# A Minibinder for Prefoldin: Residue by Residue Across the Interface

The target is prefoldin subunit beta from Archaea, and the binder is a minibinder of 67 residues.

Target sequence: MSSENNLNIEELQLIEQNLQNLLLQKQNFQTQLLENEKAMEELKPGSVVYKIVGNLMIKSDAEDIKKDLKSKDEMLNIRIKNIEKQEEILKEKAMKKQSNVLSQISKERSKK

Starting binder sequence: SADEIIAELRERVRELAERMKERLGPNTQVFIKSPAEIEAMQREDPERAIRYLRSAVEILERELREQ

In silico complex, binder last:
Amino acid sequence: MSSENNLNIEELQLIEQNLQNLLLQKQNFQTQLLENEKAMEELKPGSVVYKIVGNLMIKSDAEDIKKDLKSKDEMLNIRIKNIEKQEEILKEKAMKKQSNVLSQISKERSKK
Amino acid sequence: SADEIIAELRERVRELAERMKERLGPNTQVFIKSPAEIEAMQREDPERAIRYLRSAVEILERELREQ
């Protein structure tokens, strides 16, 4: 195994670790999305809402909370899309490195 | 461990939030960070998650005493 192949294999292991971390983050954001959407469904016109801000509990109305939840929904969707883009970049990088390793192994076997 | 402390605090916050809703009526909602938000906070900085949850407990207990 050449030293370039060893570096590529080590980089493949790091890419897999990064992909696992991105998956966990994406799953958490997807769960936050579901919780956020459920909260919007449960919020009725005329609901009295208490919100914790810093060390205070503040009375708010349903319309203000809906704006906050909608803004959070938009942010979560953007974060999920960014993670998916990062996943695609890492998967393409992994495929290229895997192809290089396989090509080097084939060349070494031909020299026998 | 920090994970055990956070689990206990999350349960306490849930209990206190339910008591707030019972006292103030069925149209009352108490908005705090969701379970998934706390899990993300815990993963990044468990001491910060503990401080947030302890503050939430203190705030809810104070409001229940004054109600």

All structures here are computed models, and whether each change helps or hurts binding is likewise a computed prediction, not a measurement.

## The strand and its neighboring helices

The first candidate carries two substitutions in the binder: valine 30 to tyrosine, on the strand, and glutamate 37 to lysine, on helix 2. The pair is computed to be strongly unfavorable, so the starting design remains the running best. In that design, Glu37 packs against target Gln32 and Lys72 and forms a salt bridge with Lys72, while Val30 only grazes target Tyr50 and Met57. With both changes in place, the model no longer settles on a reliable docked arrangement. A likely contributor is charge: Lys37 would bring a positive group toward the positive Lys72.

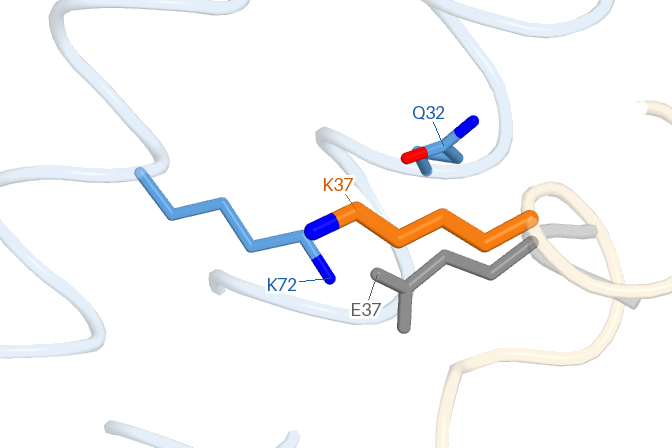
Glutamate 37 to lysine, with the old side chain in gray, the new one in orange and target residues Gln32 and Lys72 in blue, the variant being laid onto the earlier design's pose. Dashes in these pictures mark polar contacts in a single prediction; the description keeps to bonds found in a majority of the models.

The next candidate changes alanine 36 to lysine and alanine 40 to serine, both on helix 2, and glutamate 63 to tryptophan on helix 3. Together they are computed to be strongly unfavorable, and the starting design is kept. Ala36 originally packs against target Thr31 and Gln32, and its backbone hydrogen-bonds to target Asn28 and Glu35. Lys36 keeps the backbone bond to Asn28 but loses the one to Glu35. Trp63 merely skims target Met57, where Glu63 had packed, and Ser40 makes only light contact, as Ala40 did. Bulk is a plausible problem, since lysine and tryptophan are both much larger than the residues they replace.

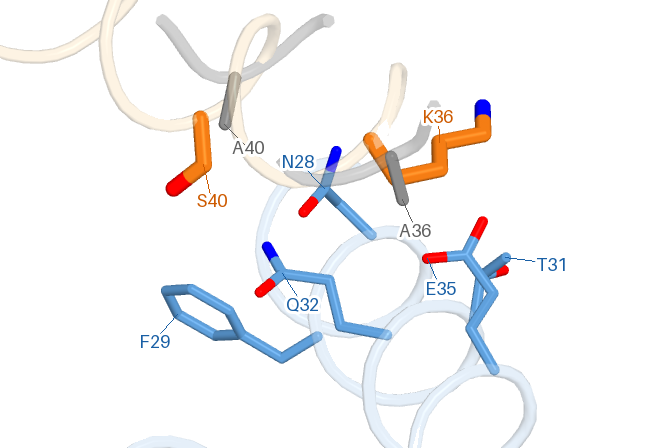
Alanine 36 to lysine and alanine 40 to serine, near target residues Asn28, Phe29, Thr31, Gln32 and Glu35.

Four substitutions come next: valine 30 to serine and phenylalanine 31 to threonine on the strand, proline 35 to methionine at the start of helix 2, and leucine 60 to isoleucine on helix 3. This set is computed to be strongly unfavorable, leaving the running best unchanged. Phe31 had packed against target Ala39, Val49, Ile65 and Leu69, and Leu60 against target Met57. The altered binder has no dependable predicted placement, so its new contacts cannot be read. Threonine is smaller than phenylalanine and has no aromatic ring, so it probably covers that nonpolar patch poorly, though the other three changes may share the blame.

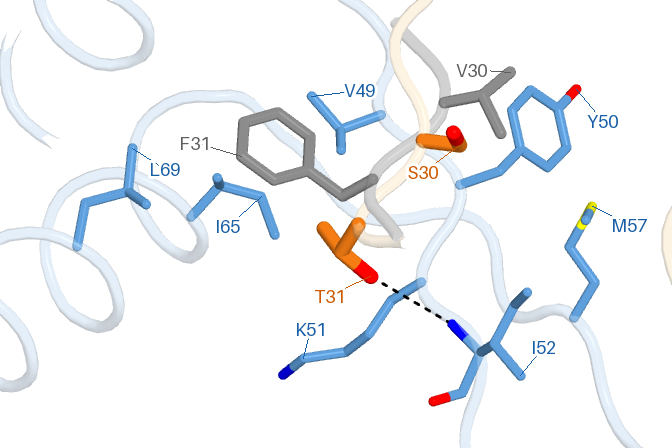
Phenylalanine 31 to threonine and valine 30 to serine, with target residues Val49, Tyr50, Lys51, Ile52, Met57, Ile65 and Leu69.

## Helix 1, helix 3 and the strand

Now methionine 20 on helix 1 becomes phenylalanine, and alanine 56 on helix 3 becomes valine. The combination is computed to be favorable and becomes the running best. Met20 packs against target Met57; Phe20 covers both Met57 and Tyr50. Val56 packs against target Ile52, which Ala56 had only grazed. Larger nonpolar side chains probably suit this nonpolar surface, but the candidate does not show which of the two matters more. One backbone hydrogen bond, from Phe31 to target Ile52, is lost along the way.

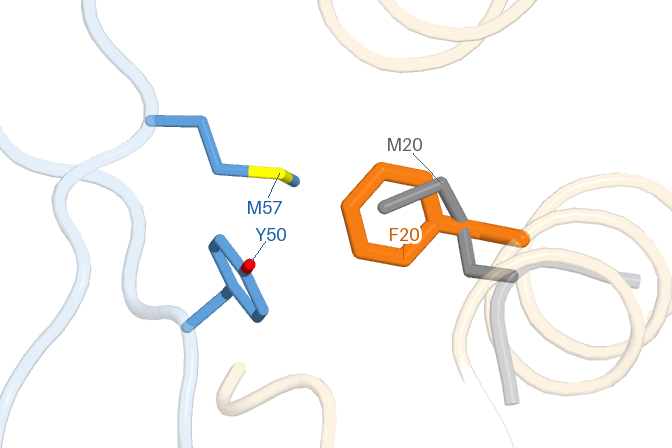
Methionine 20 to phenylalanine, beside target residues Tyr50 and Met57.

Building on that design, the following candidate changes alanine 17 to isoleucine on helix 1, and glutamine 29 to valine and phenylalanine 31 to tyrosine on the strand. It is computed to be favorable, and all three changes are carried forward. Residue 17 has no steady contact with the target before or after. Val29 keeps the backbone pairing with target Val48 and Tyr50 and packs against Leu43 as well as Val49. Tyr31 still packs against target Lys51, Ile65 and Leu69, and adds hydrogen bonds to Asp68 and Lys72. Tyrosine may suit this mixed surface because it pairs an aromatic ring with a polar hydroxyl, although its share of the gain is not isolated.

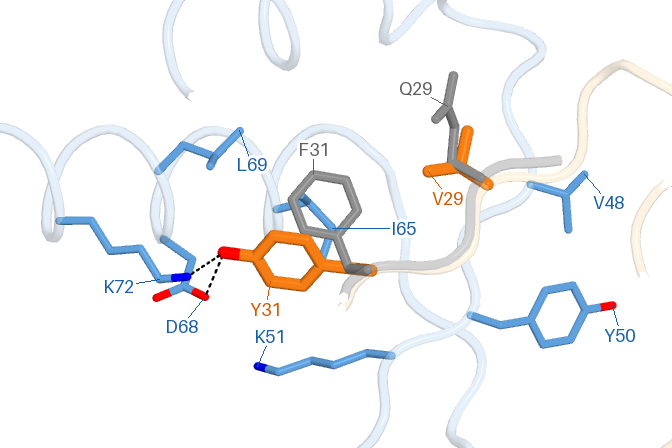
Phenylalanine 31 to tyrosine and glutamine 29 to valine, with target residues Val48, Tyr50, Lys51, Ile65, Asp68, Leu69 and Lys72.

## Helix 3 and the start of helix 2

Proline 35 to valine is paired with leucine 60 to asparagine. The result is computed to be unfavorable, and the running best stands. Residue 35 touches target Glu35 only lightly in either form. Leu60 packs against target Met57, whereas Asn60 has just a slight contact there and with Ile52. Placing a polar amide against nonpolar methionine is a reasonable explanation. Elsewhere, Val29 loses its packing on target Leu43, and Tyr31 its hydrogen bond to Lys72.

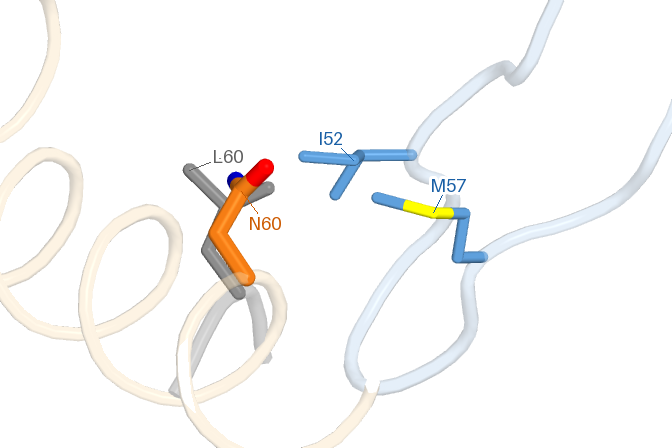
Leucine 60 to asparagine, facing target residues Ile52 and Met57.

Another candidate rewrites four adjacent residues: serine 34 to methionine, proline 35 to methionine, alanine 36 to aspartate and glutamate 37 to serine. This stretch is computed to be strongly unfavorable in its new form, so none of it is kept. Ser34 had hydrogen-bonded to target Glu35; Met34 has no steady contact. The backbone bonds of residue 36 to target Asn28 and Glu35 vanish, as does Glu37's salt bridge with Lys72. Asp36 forms its own salt bridge with Lys72, but this apparently does not make up for the polar and charged contacts lost around it.

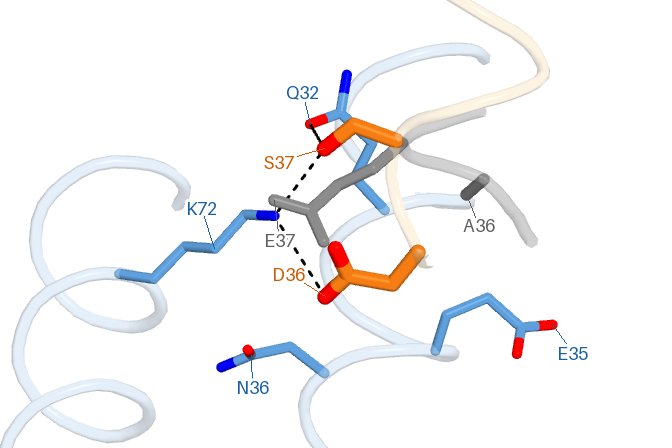
Alanine 36 to aspartate and glutamate 37 to serine, with target residues Gln32, Glu35, Asn36 and Lys72, the old binder being laid onto the new pose.

## Helix 1, the strand and helix 3 revisited

Phenylalanine 20 goes back to methionine while valine 29 becomes phenylalanine. The exchange is computed to be neutral, and the running best is retained. Met20 now only brushes target Met57 and leaves Tyr50. Phe29 holds Val29's contacts and adds packing against target Ala39. The extra nonpolar contact at 29 may offset the loss at 20, but the pair cannot prove it.

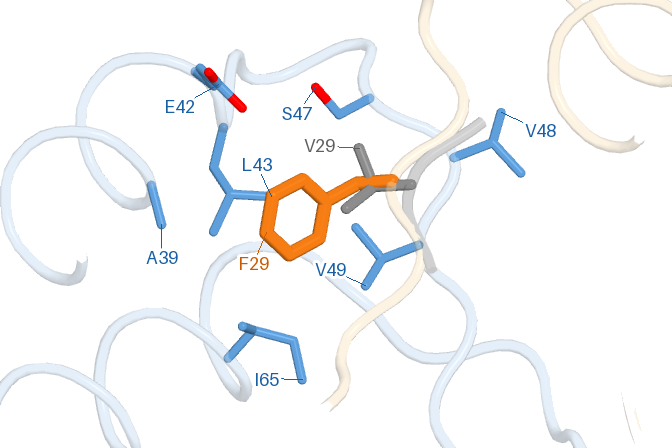
Valine 29 to phenylalanine, around target residues Ala39, Glu42, Leu43, Ser47, Val48, Val49 and Ile65.

Next, tyrosine 31 becomes histidine and isoleucine 59, on helix 3, becomes phenylalanine. Computed to be unfavorable, this candidate is set aside. His31 keeps its backbone bond to target Tyr50 and its packing on Lys51, but loses Ile65, Asp68, Leu69 and Lys72. Phe59 gains packing on target Leu56 beyond the contacts Ile59 already had. The smaller, more polar ring of histidine may cover the nonpolar part of the patch less well. Arg62 also loses its hydrogen bond to the backbone of target Asn55.

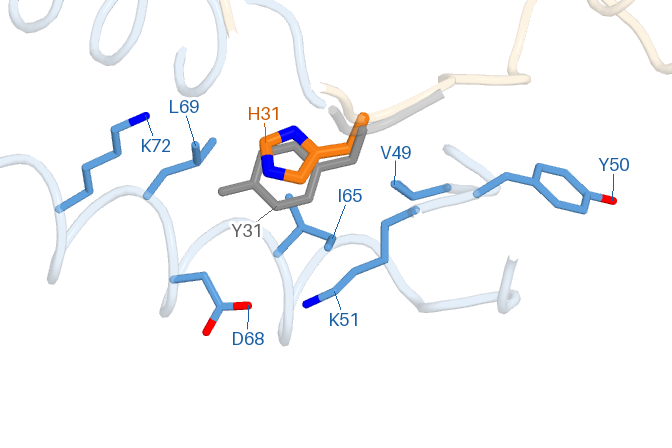
Tyrosine 31 to histidine, with target residues Val49, Tyr50, Lys51, Ile65, Asp68, Leu69 and Lys72.

Serine 34 to threonine and glutamate 63 to glutamine make a milder pair. They are computed to be neutral, and the running best does not change. Thr34 preserves both the hydrogen bond to target Glu35 and the packing on it, presumably because it also carries a hydroxyl. Gln63 packs against target Met57 just as Glu63 does.

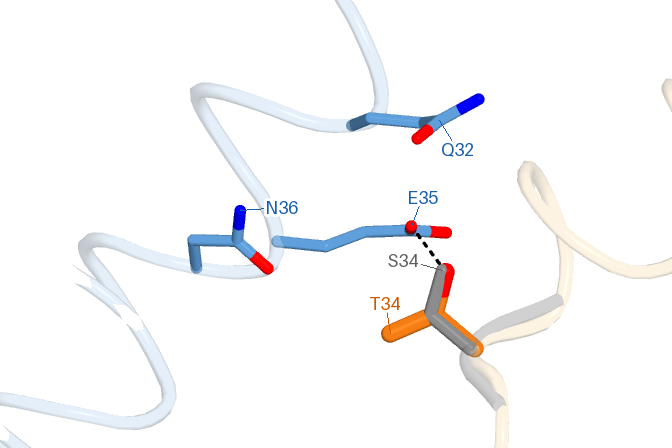
Serine 34 to threonine, near target residues Gln32, Glu35 and Asn36.

Histidine returns at position 31, this time with asparagine 27 to aspartate, proline 35 to aspartate and isoleucine 59 to valine. The set is computed to be neutral and is not adopted. Asp27 maintains the backbone pairing with target Val48, and Val59 maintains the packing of Ile59 on Ile52, Asn55 and Met57. His31 again gives up Ile65, Asp68, Leu69 and Lys72, though it pairs through its backbone with Ile52 as well as Tyr50. Asp35 sits near target Glu35, a like charge. These contacts would suggest a cost, and they do not explain the even result.

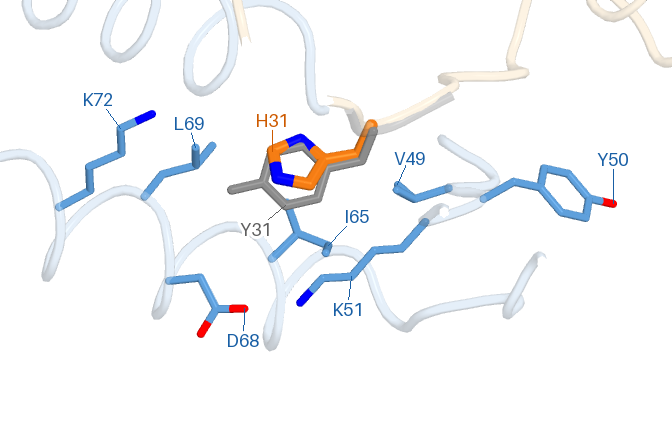
Tyrosine 31 to histidine in the four-substitution candidate, with target residues Val49, Tyr50, Lys51, Ile65, Asp68, Leu69 and Lys72.

Four changes follow: alanine 40 to glutamine on helix 2, and valine 56 to alanine, isoleucine 59 to alanine and glutamate 63 to glycine on helix 3. Their combination is computed to be favorable and becomes the running best. Gln40 hydrogen-bonds to target Gln32, a polar match that alanine cannot offer and a possible contributor. On helix 3, Ala56 and Gly63 make only light contacts, while Ala59 still packs against target Ile52, Asn55 and Leu56. Val30 gains packing on target Ile52 and Met57, and Tyr31 regains a backbone bond to Ile52. No single substitution can claim the improvement.

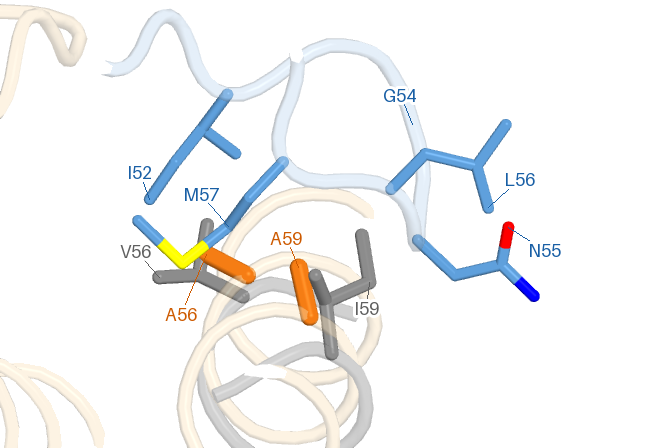
Isoleucine 59 to alanine and valine 56 to alanine, beside target residues Ile52, Gly54, Asn55, Leu56 and Met57.

## The strand edge and its surroundings

Phenylalanine 20 to methionine, valine 29 to tyrosine and alanine 36 to serine are tried together. They are computed to be neutral, so the running best holds. Met20 keeps target Met57 but not Tyr50. Tyr29 adds packing on target Glu42 to the contacts of Val29. Ser36 retains Ala36's contacts, including both backbone bonds, and gains a further hydrogen bond to Glu35. Serine is small and polar, which may be why it is accommodated here.

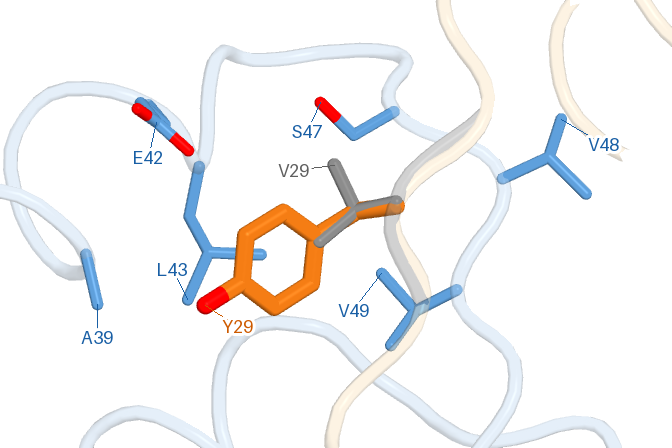
Valine 29 to tyrosine, with target residues Ala39, Glu42, Leu43, Ser47, Val48 and Val49.

The next set is valine 29 to phenylalanine, tyrosine 31 to proline and glutamine 40 to alanine. It is computed to be unfavorable, and the previous residues are kept. Phe29 packs more broadly, reaching target Ala39, Glu42 and Ile65. Pro31, however, loses the backbone bonds to target Tyr50 and Ile52 and the contacts with Asp68, Leu69 and Lys72. Ala40 loses the hydrogen bond to Gln32. Proline's lack of a backbone hydrogen for bonding is a likely part of the cost.

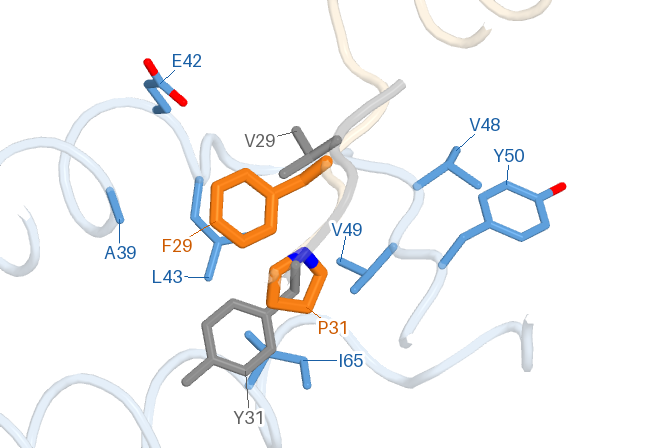
Valine 29 to phenylalanine and tyrosine 31 to proline, near target residues Ala39, Glu42, Leu43, Val48, Val49, Tyr50 and Ile65.

Threonine 28 to valine, on the strand, joins serine 55 to alanine, on helix 3. Both together are computed to be neutral, and the running best is left as it was. Val28 packs against target Tyr50 as Thr28 does, and Ala55 packs against Gly54 and Asn55 as Ser55 does. Neither hydroxyl had a listed hydrogen bond to the target, which fits the small effect.

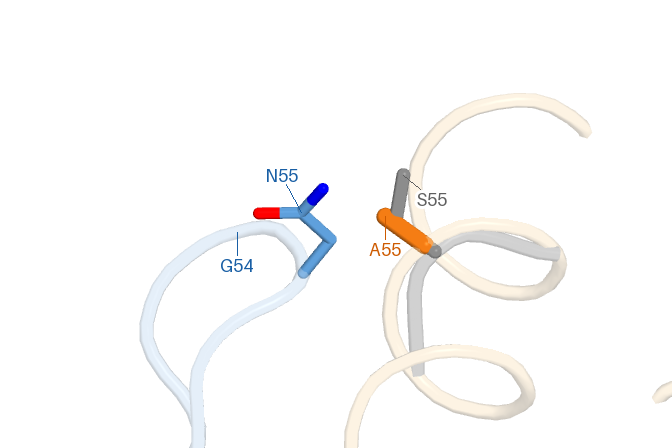
Serine 55 to alanine, beside target residues Gly54 and Asn55.

## Helix 1 against the start of helix 2

Here phenylalanine 20 becomes aspartate, glutamate 37 becomes aspartate and arginine 62, on helix 3, becomes threonine. The trio is computed to be unfavorable and goes no further. Asp37 preserves the packing on target Gln32 and the salt bridge with Lys72. Asp20 just grazes Met57 and loses Tyr50, while Thr62 has no steady contact where Arg62 had bonded to the backbone of Asn55. A charged side chain at 20 is probably a poor match for target Met57.

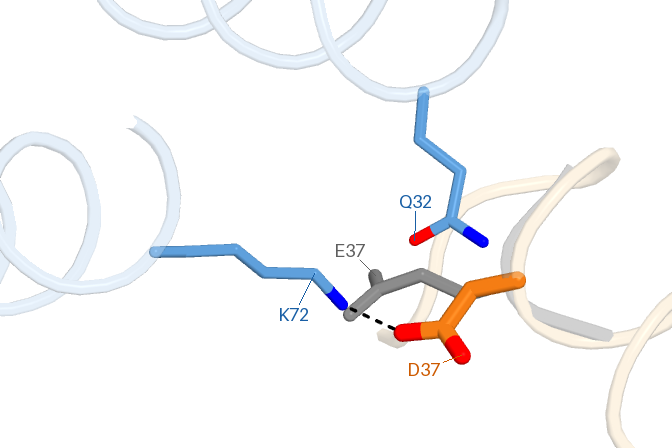
Glutamate 37 to aspartate, with target residues Gln32 and Lys72.

Phenylalanine 20 to tyrosine is combined with alanine 36 to valine. This pair is computed to be strongly unfavorable, and the running best remains. Tyr20 keeps Met57 but not Tyr50. Val36 packs against target Thr31, Gln32 and Glu35, yet its backbone bond to Asn28 is gone. Val36's added bulk may disturb this close contact, but the modest contact losses do not fully account for so large a drop.

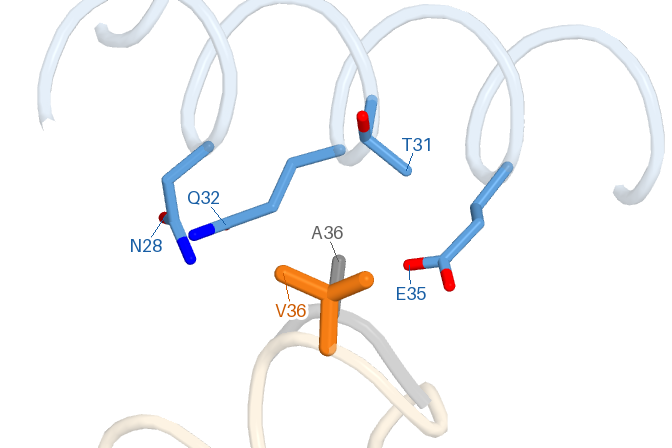
Alanine 36 to valine, near target residues Asn28, Thr31, Gln32 and Glu35.

Valine 29 to isoleucine, alanine 36 to glycine and arginine 62 to lysine form another trio. Computed to be neutral, it does not displace the running best. Ile29 adds target Glu42 to Val29's contacts. Gly36 loses side-chain packing but keeps its backbone bonds to Asn28 and Glu35 and adds one to Gln32. Lys62 only skims Asn55 and Leu56. The preserved backbone bonds at 36 may help explain why little changes.

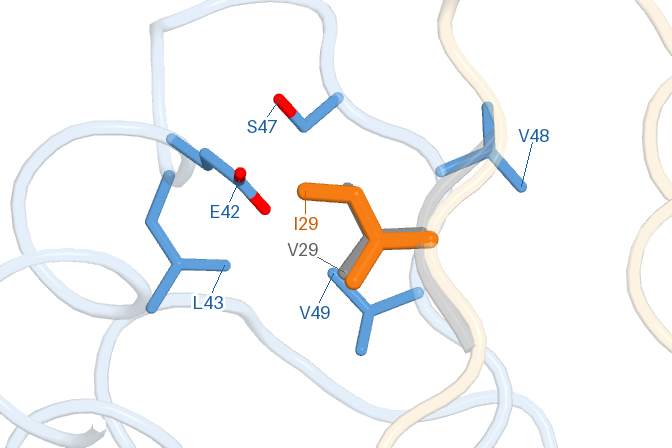
Valine 29 to isoleucine, with target residues Glu42, Leu43, Ser47, Val48 and Val49.

The last candidate changes phenylalanine 20 to leucine, asparagine 27 to serine and alanine 36 to methionine. It is computed to be unfavorable and is not carried forward. Leu20 packs against Met57 but not Tyr50, Ser27 loses the backbone pairing with Val48, and Met36 loses the backbone bond to Asn28 while packing against that residue. Leucine's lack of an aromatic ring may weaken contact with Tyr50, though all three positions could contribute.

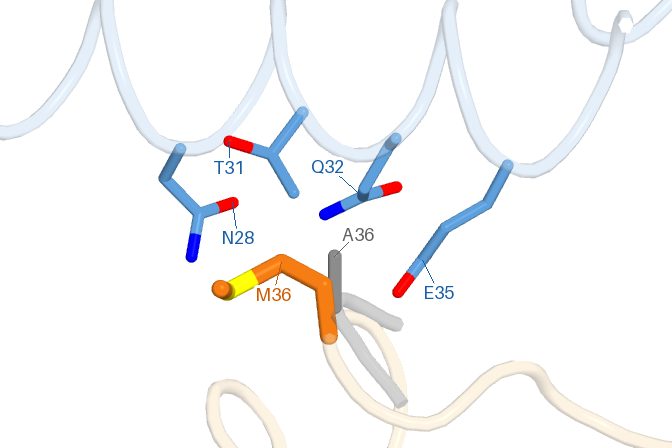
Alanine 36 to methionine, beside target residues Asn28, Thr31, Gln32 and Glu35.

The overall best is therefore the design that introduced Gln40, Ala59 and Gly63 and returned residue 56 to alanine. Compared with the starting design, it is computed to be strongly favorable.

Final binder sequence: SADEIIAELRERVRELIERFKERLGPNTVVYIKSPAEIEQMQREDPERAIRYLRSAVEALERGLREQ

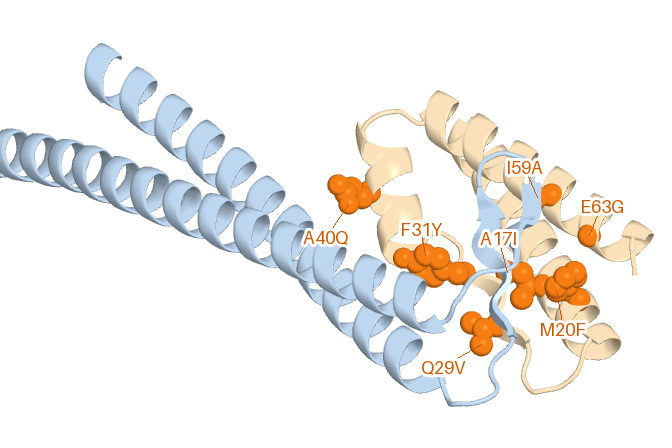
The whole final complex, with the target in pale blue, the binder in pale orange and the side chains that differ from the start as orange spheres.

## What this target wants from a binder

The predictions favor a strand that pairs with target Val48, Tyr50 and Ile52 through its backbone. At position 31, they favor tyrosine, whose ring and hydroxyl serve a patch of nonpolar and charged residues. Proline and threonine appear only in unfavorable sets; histidine gives mixed results. Position 29 is more tolerant: valine and isoleucine fit, and larger aromatics can too, without a demonstrated advantage.

On helix 1, position 20 favors a nonpolar side chain facing Tyr50 and Met57. Phenylalanine is in the best design, but methionine looks similar in mixed sets. Aspartate, tyrosine and leucine occur in less favorable combinations.

At the start of helix 2, position 36 favors something small. Alanine, serine and glycine keep the backbone bonds to Asn28 and Glu35; the sets with lysine, aspartate, valine or methionine lose at least one and fare worse. Position 37 favors a negative charge for Lys72, position 34 a small hydroxyl residue for Glu35, and position 40 perhaps glutamine for Gln32.

Helix 3 favors nonpolar leucine at 60, near Ile52 and Met57, and tolerates small residues at 56, 59 and 63. Arg62's bond to Asn55 seems helpful but not essential, since lysine appears in a neutral set. The predictions advise against bulky side chains at 36, positive charge at 37 and polar replacements at 60. Because most substitutions were tested in groups, these remain preferences to test one at a time, not settled rules.